Student: The target is HicB, with this sequence: MNDMMQYKDYFGSIHYNDEDKIFYGQVEYIRSLISFEGEDVVSLRASFEEAIDDYLALCEEKGIEPEKPFKGSFNVRVGSQLHRQAALFAQRRGMNLNKLVTDALERYLKAESLENV

The starting antibody Fv is: VH: QVQLQQSGPRLVRPSQTLSLTCAISGDSKRSPRIYWSWIRQSPSRGLEWLGRTNFRFPGRNDYAVSVKSRITVNPDTSRNQFTLQLNSVTPEDTALYYCARALWSGPVPEGATFDYWGQGTLVTVSS VL: QSALTQPASVSGSPGQSITISCTGTSSVDLGFYDVNWYQQHPDKAPKVLLYETNKRASGVSSRFSGSKSGNTASLTISGLQAEDQADYHCSSLDSDNLAVFGGGTKLTVL

Structure prediction before any mutation:
């Protein structure tokens, strides 16, 4: 589940469907729906790399900036109470909400990495 | 040959949930590029795409902005069908509802073709 | 705000040629995305007519052709026949890869 193909800073998932005897995947962590498939590891990776190259070529042809994974921005739903508490806390500390959330995530991920397998 | 057969109630009260089912039969291929969609039609708005699901990636659904807060499309691989749920309906949701198969043109989507359609279900939202 | 603009109606006589336009709005760039065309007779589901802008679906007459120039796609029907009287819908994708349809065009054969 952790292993993904990587190519030009993009990530491709790997799945197998036994009914169809095929490997398949999609580019993860972007909104664009870029998918690929292959009957073995070699053809699956070739399909993945070709899909990325095709995507980048289309973006260049049309003058569109390619979407990149992990831009540092994402949307979450935390509920109105927590949202209000975080906003008021940030205001009292003279910091913006983005900084508060960043600090909280960093602290949580650091603490969890000390206990994960 | 693929066939899509729709079922579900044709009268729904305001504020309730509209639920429709689309059963898939025939030799349908499963592919990362095949999506199963719901589309509705009314005289005032014409054809309106509502959302889609993919059997390979069931957690990666897309929905039209106009209904995004109220809609769910659920794949059911074991029964080879998919469903529409539209919450909190109003009379403006009265329409002829279609399910359809969408085939993407390649690994990078430049277009999607709705090549198979269900027979349509006229749903009236009324007290 | 409609995502794709089509004329509400067009008409023609048997044997004539007619063209139905489909123009992208600010959210839909037809220079990038393909356009598909659907024919819908009364009380029937739409049927794909053209895909990938100019390719005919299986069984579709060569009288139907498609083209695209800039942000406008065109469906041309030559040798108009009575059975061509129907509604015609264009579709494409917006910049988030969500499907969109035009408002539809009613073709009347006089």
């Amino acid at each position: 589940m952790n292993d993904m193909m990587q190519y030009k800073d993009y990530f491709g998932s790997i799945h197998y469907n036994d009914e169809d005897k095929i490997f398949y995947g999609q580019v993860e962590y972007i909104r664009s729906l870029i998918s690929f498939e292959g009957e073995d590891v070699v053809s699956l990776r070739a399909s993945f790399e070709e899909a990325i190259d095709d995507y980048l070529a289309l973006c260049e042809e049309k003058g569109i900036e390619p979407e990149k994974p992990f831009k540092g921005s994402f949307n979450v739903r935390v509920g109105s109470q927590l949202h209000r508490q975080a906003a008021l806390f940030a205001q009292r500390r003279g910091m913006n909400l983005n900084k508060l959330v960043t600090d909280a995530l960093e602290r949580y991920l650091k603490a969890e990495s000390l206990e994960n397998v | 040959q693929v066939q899509l057969q729709q079922s579900g109630p044709r009268l729904v009260r305001p504020s309730q949930t509209l639920s429709l089912t689309c059963a898939i039969s025939g030799d349908s291929k499963r592919s990362p590029r095949i999506y199963w969609s719901w589309i509705r039609q009314s005289p005032s708005r014409g054809l309106e795409w509502l959302g889609r699901t993919n059997f390979r990636f069931p957690g990666r659904n897309d929905y039209a902005v106009s209904v995004k807060s109220r809609i769910t499309v659920n794949p059911d691989t074991s029964r080879n069908q998919f469903t529409l749920q539209l919450n909190s309906v109003t009379p403006e949701d009265t329409a002829l509802y279609y399910c359809a198969r969408a085939l993407w043109s390649g690994p990078v989507p430049e277009g999607a073709t709705f090549d198979y359609w269900g027979q349509g279900t006229l749903v009236t939202v009324s007290s | 705000q409609s995502a794709l603009t089509q004329p509400a109606s067009v008409s023609g006589s048997p044997g004539q040629s007619i063209t139905i336009s489909c123009t992208g709005t600010s959210s839909v760039d037809l220079g990038f995305y393909d356009v598909n065309w659907y024919q819908q007779h009364p009380d029937k589901a739409p049927k794909v007519l053209l895909y990938e802008t100019n390719k005919r679906a299986s069984g579709v007459s060569s009288r139907f052709s498609g083209s695209k120039s800039g942000n406008t796609a065109s469906l041309t029907i030559s040798g108009l026949q009575a059975e061509d009287q129907a509604d015609y819908h264009c579709s494409s994708l917006d910049s988030d890869n969500l499907a969109v349809f035009g408002g539809g065009t009613k073709l009347t054969v006089l």

Every structure here is computed rather than measured, as is every verdict on whether binding rises, falls or holds.

What does L:D96E in CDR-L3 do? I number each chain sequentially, with H: for heavy, L: for light and no prefix for HicB.

Tutor: Predicted affinity stays about the same. L:Asp96 forms a salt bridge with Arg31 in a target loop, and the longer glutamate keeps both the charge and the pairing. The starting design remains the running best.

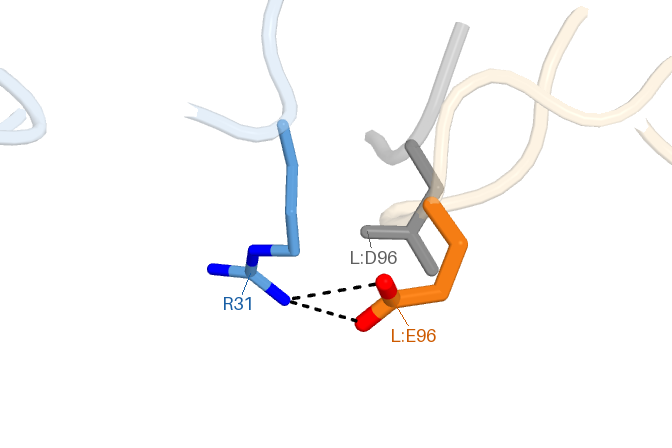
L:D96E beside Arg31, with the old side chain gray, the new one orange and the target's residues blue. The close-ups each come from a single predicted structure, whose polar contacts are dashed; only those that persist from model to model count as bonds in the text.

Student: What about H:P109N in CDR-H3?

Tutor: The modelled interaction is essentially unchanged, so proline stays. Both residues rest against Leu33, and asparagine adds a hydrogen bond to its backbone. That bond may only repay the cost of taking the amide out of water.

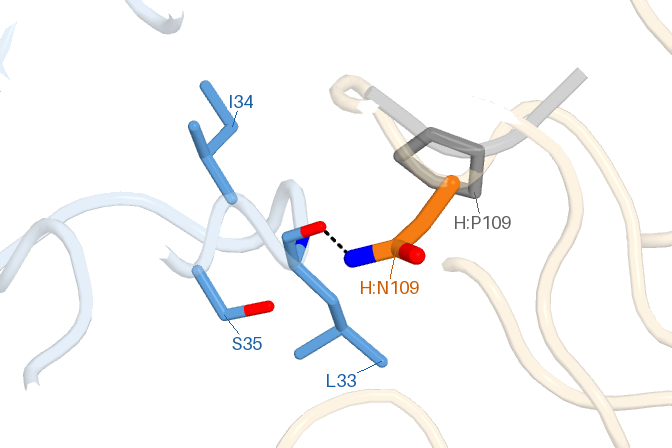
H:P109N with target residues Leu33, Ile34 and Ser35.

Student: How does L:F32Y in CDR-L1 fare?

Tutor: It is expected to leave affinity much as it is, and is not kept. L:Phe32 lies against Lys62 and Ile64. Tyrosine keeps these contacts, reaches Leu58 and adds a backbone hydrogen bond to Lys62. Elsewhere, H:Arg60 gains a bond to the Arg31 backbone while H:Trp104 loses Leu33, so the changes may cancel.

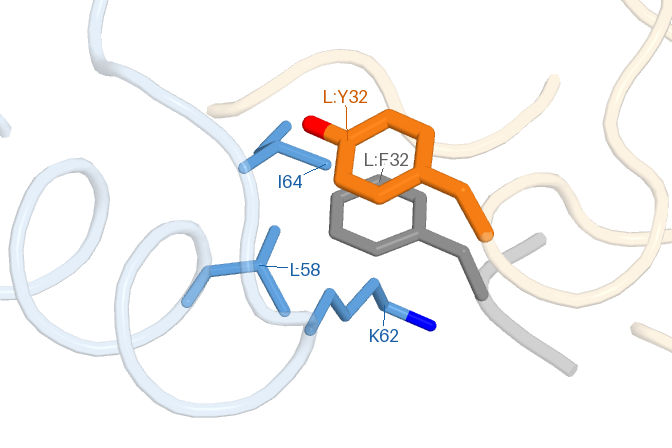
L:F32Y with Leu58, Lys62 and Ile64 of HicB.

Student: And H:Y35L in CDR-H1?

Tutor: Predicted binding is about level, and tyrosine stays. Its ring contacts Leu33, but the leucine variant cannot be placed reliably, so there is no structural explanation to offer.

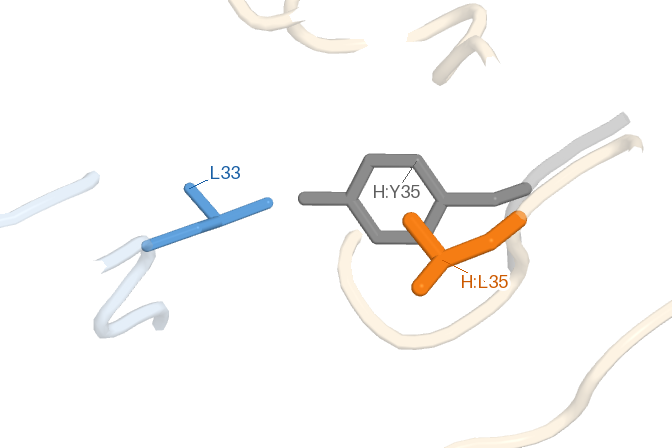
H:Y35L shown with target Leu33.

Student: What happens with H:R56Y in CDR-H2?

Tutor: This substitution is predicted to strengthen binding, and the variant becomes the running best. H:Arg56 makes a salt bridge with Asp20 and leans on Tyr24. Tyrosine hydrogen-bonds to Asp20 instead, fits against Ile22 and Tyr24, and adds a backbone hydrogen bond to Tyr24. H:Pro109 and L:Asn97 also gain contacts along Ser32 to Ile34. A ring with a polar tip probably suits this partly hydrophobic patch better than a flexible charged chain.

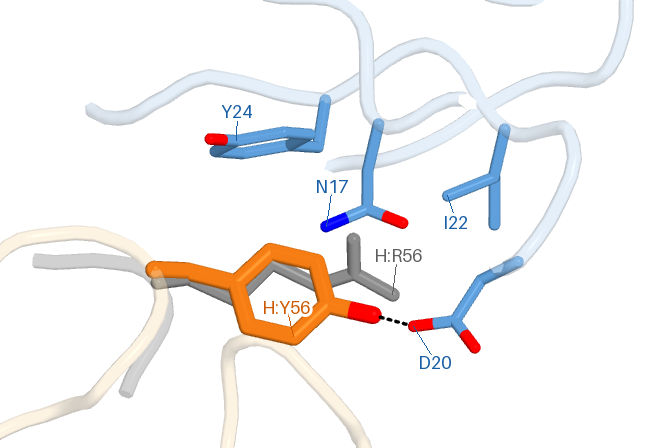
H:R56Y among target residues Asn17, Asp20, Ile22 and Tyr24.

Student: What does H:W104F in CDR-H3 do on that background?

Tutor: The modelled interaction gets stronger, so it joins H:R56Y in the running best. Either ring contacts Leu33, and the differences lie elsewhere. H:Val108 reaches Ala51, H:Glu110 pairs with Lys62, and L:Asn97 moves its hydrogen bond from the backbone of Leu33 to that of Arg31, though H:Pro109 loses Ser32 and Ile34. The smaller ring may let the loops settle more favorably.

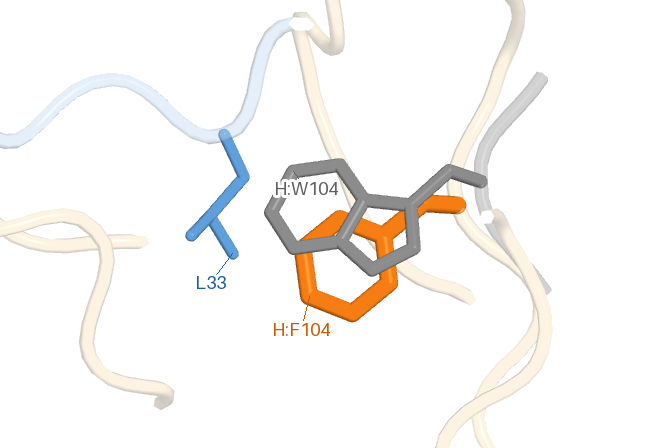
H:W104F next to target Leu33.

Student: And L:D96E again, with both of those in place?

Tutor: Once more, no real change in affinity is expected, and aspartate stays. It now lies against Arg31 as well as pairing with its charge, while glutamate keeps just the salt bridge.

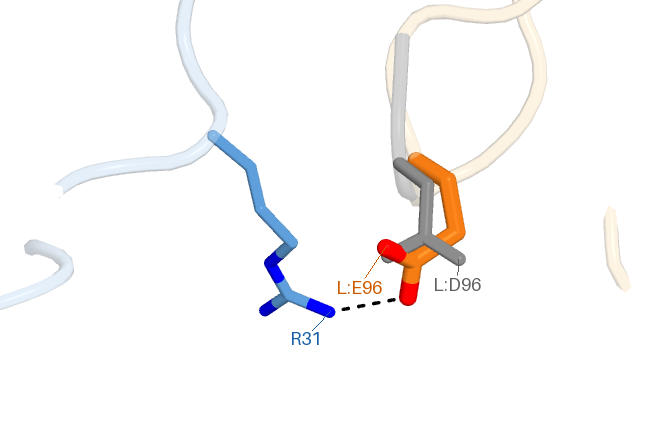
L:D96E alongside Arg31 of HicB.

Student: How about H:E110L in CDR-H3?

Tutor: Computed binding holds steady, so the running best stands. Leucine preserves glutamate's contact with the helix residue Leu58 but cannot form its salt bridge to Lys62. That bridge may be worth little, or hydrophobic contact may compensate.

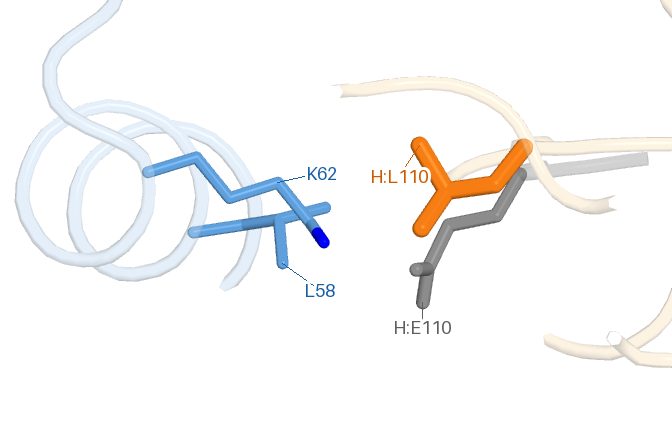
H:E110L with target residues Leu58 and Lys62.

Student: What comes of H:Y56G?

Tutor: It is expected to reduce affinity, and tyrosine is retained. Glycine has no side chain, and the contacts with Asp20, Ile22 and Tyr24 disappear. The salt bridges from H:Arg30 to Glu19 and H:Arg33 to Glu37 go too, suggesting that the ring also helps seat neighboring CDR-H1.

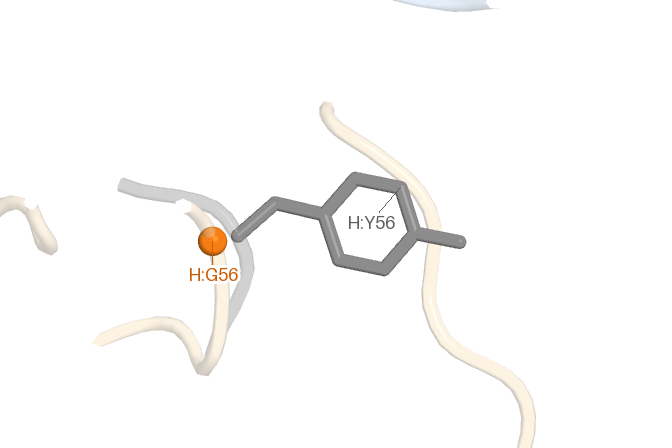
H:Y56G, with the old binder laid onto the new pose and no target residue near enough to draw.

Student: What is the result of L:D96T?

Tutor: The prediction is for similar binding, so it is not adopted. Threonine gives up the salt bridge but still touches Arg31, while neighboring L:Asn97 shifts to Ser32 and Leu33. The negative charge appears dispensable.

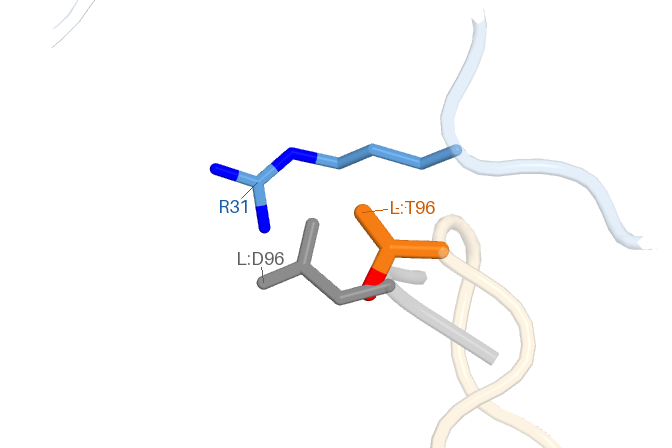
L:D96T beside target Arg31.

Student: And L:G31I in CDR-L1?

Tutor: Modelled affinity hardly moves, and glycine stays. Both residues hydrogen-bond to Lys62 through their backbone, and the added side chain finds no contact of its own, which probably explains the tie.

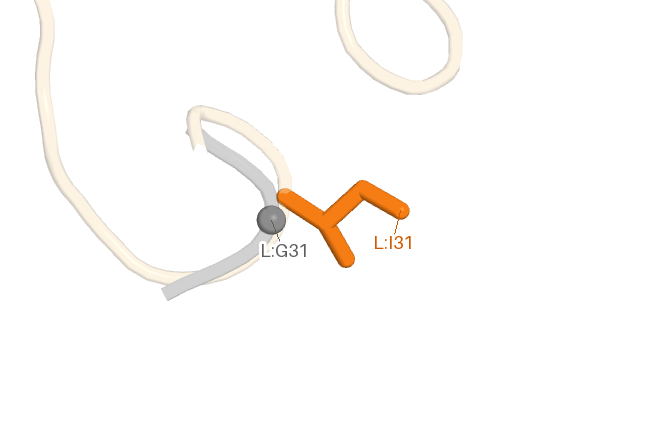
L:G31I, with no target residue close enough to be drawn.

Student: Where does L:D96N land?

Tutor: About even with the running best in predicted affinity, so aspartate remains. Asparagine still rests on Arg31 and replaces the salt bridge with a hydrogen bond. As with threonine, a neutral polar residue seems sufficient.

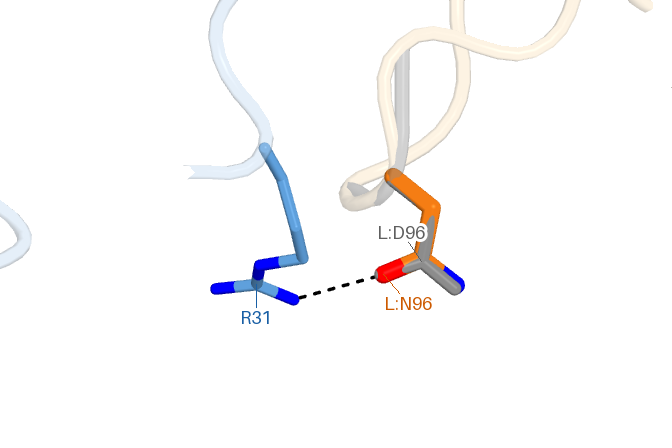
L:D96N with Arg31 of the target.

Student: What does H:R52L in CDR-H2 do?

Tutor: It is predicted to weaken binding greatly and is rejected. H:Arg52 only grazes Leu33, and leucine makes no consistent target contact, so direct contacts hardly explain so large a drop. However, H:Pro107 loses its backbone-to-backbone hydrogen bond with Ser35, H:Val108 loses Ala51, and L:Asn97 loses Arg31. The arginine may support the binding loops from within the antibody.

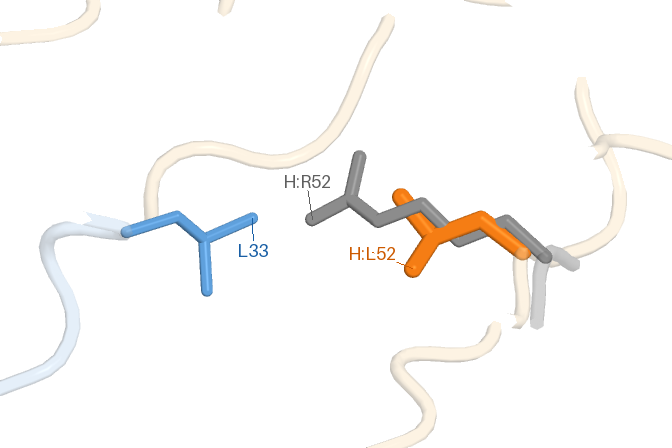
H:R52L shown with target Leu33.

Student: How does L:S95G in CDR-L3 compare?

Tutor: Expected affinity is much the same, and serine stays. Either residue merely brushes Arg31, and L:Asn97 trades one backbone partner for another, so the serine hydroxyl seems to contribute little.

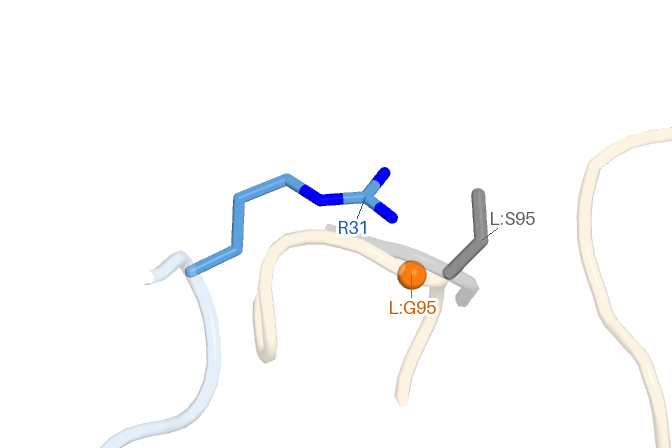
L:S95G near target Arg31.

Student: And L:N97Q in the same loop?

Tutor: The modelled interaction is about as strong as before, so asparagine is kept. It bonds to the Arg31 backbone, whereas the longer glutamine bonds to the Leu33 backbone and touches Ser32. This target loop apparently offers comparable alternatives for an amide.

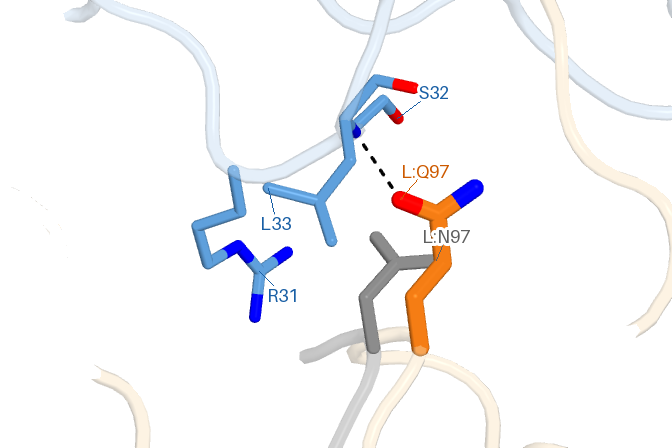
L:N97Q with Arg31, Ser32 and Leu33 of HicB.

Student: What about H:V108T in CDR-H3?

Tutor: The modelled interaction gets weaker, and valine stays. H:Val108 nestles among Ile34 and the helix residues Ala51 and Tyr55. Threonine retains only Tyr55, and the adjacent backbone bond between H:Pro107 and Ser35 is lost. The side chains have similar shapes, so the likely cause is a hydroxyl replacing a methyl in a hydrophobic spot.

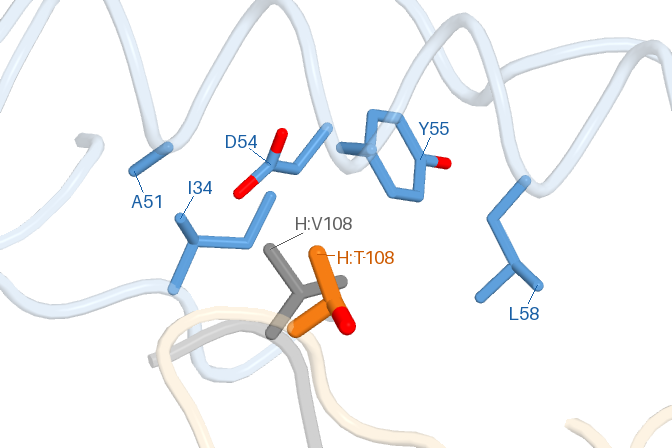
H:V108T among target residues Ile34, Ala51, Asp54, Tyr55 and Leu58.

Student: What happens with H:P32L in CDR-H1?

Tutor: It is expected to enhance affinity and enters the running best. Proline only skims Tyr24, Ser35 and Glu37 on the target's strands, while leucine packs against them all, probably because it reaches further. H:Tyr35 also regains Leu33, and H:Tyr56 meets Asn17. The salt bridge from H:Arg33 to Glu37 is lost, so it appears inessential.

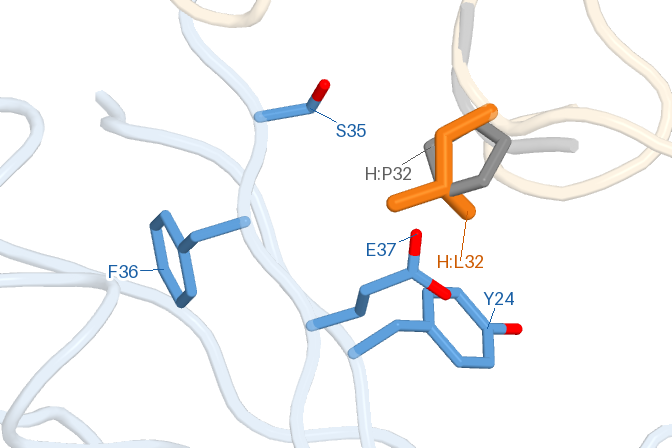
H:P32L with target residues Tyr24, Ser35, Phe36 and Glu37.

Student: Which design is best overall?

Tutor: The one carrying H:P32L+H:R56Y+H:W104F. It is predicted to bind far more strongly than the start, with moderate confidence in the modelled interface. Its sequence is: VH: QVQLQQSGPRLVRPSQTLSLTCAISGDSKRSLRIYWSWIRQSPSRGLEWLGRTNFYFPGRNDYAVSVKSRITVNPDTSRNQFTLQLNSVTPEDTALYYCARALFSGPVPEGATFDYWGQGTLVTVSS VL: QSALTQPASVSGSPGQSITISCTGTSSVDLGFYDVNWYQQHPDKAPKVLLYETNKRASGVSSRFSGSKSGNTASLTISGLQAEDQADYHCSSLDSDNLAVFGGGTKLTVL

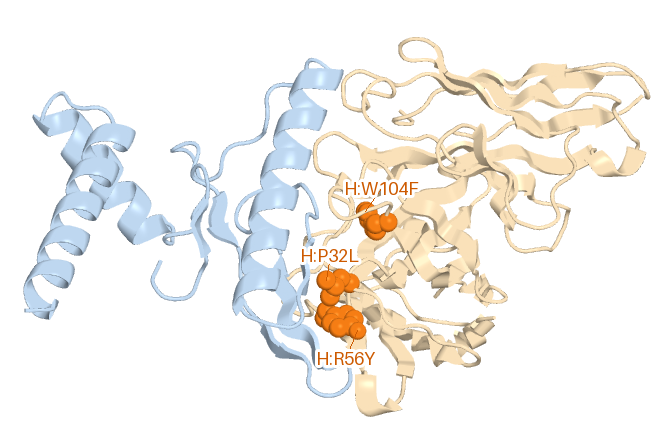
The whole final complex, with HicB pale blue, the binder pale orange and side chains that differ from the start as orange spheres.

Student: So what does HicB want from a binder?

Tutor: The predictions favor close packing around Tyr24: leucine over proline at H:32, and at H:56 a tyrosine that also hydrogen-bonds to Asp20. Against Leu33 they prefer phenylalanine to tryptophan at H:104. They also favor nonpolar valine at H:108, between Ile34 and the helix, with H:Pro107 bonded to the Ser35 backbone. H:Arg30, H:Phe57 and H:Arg60 contact the target too, though no variant tests them.

They argue against glycine at H:56, a polar group at H:108, and especially leucine in place of H:Arg52, however slight that arginine's target contact. The light-chain substitutions tried and the removal of charge at H:110 make little predicted difference, so the models favor well-fitted side chains and intact loop support over extra polar bonds.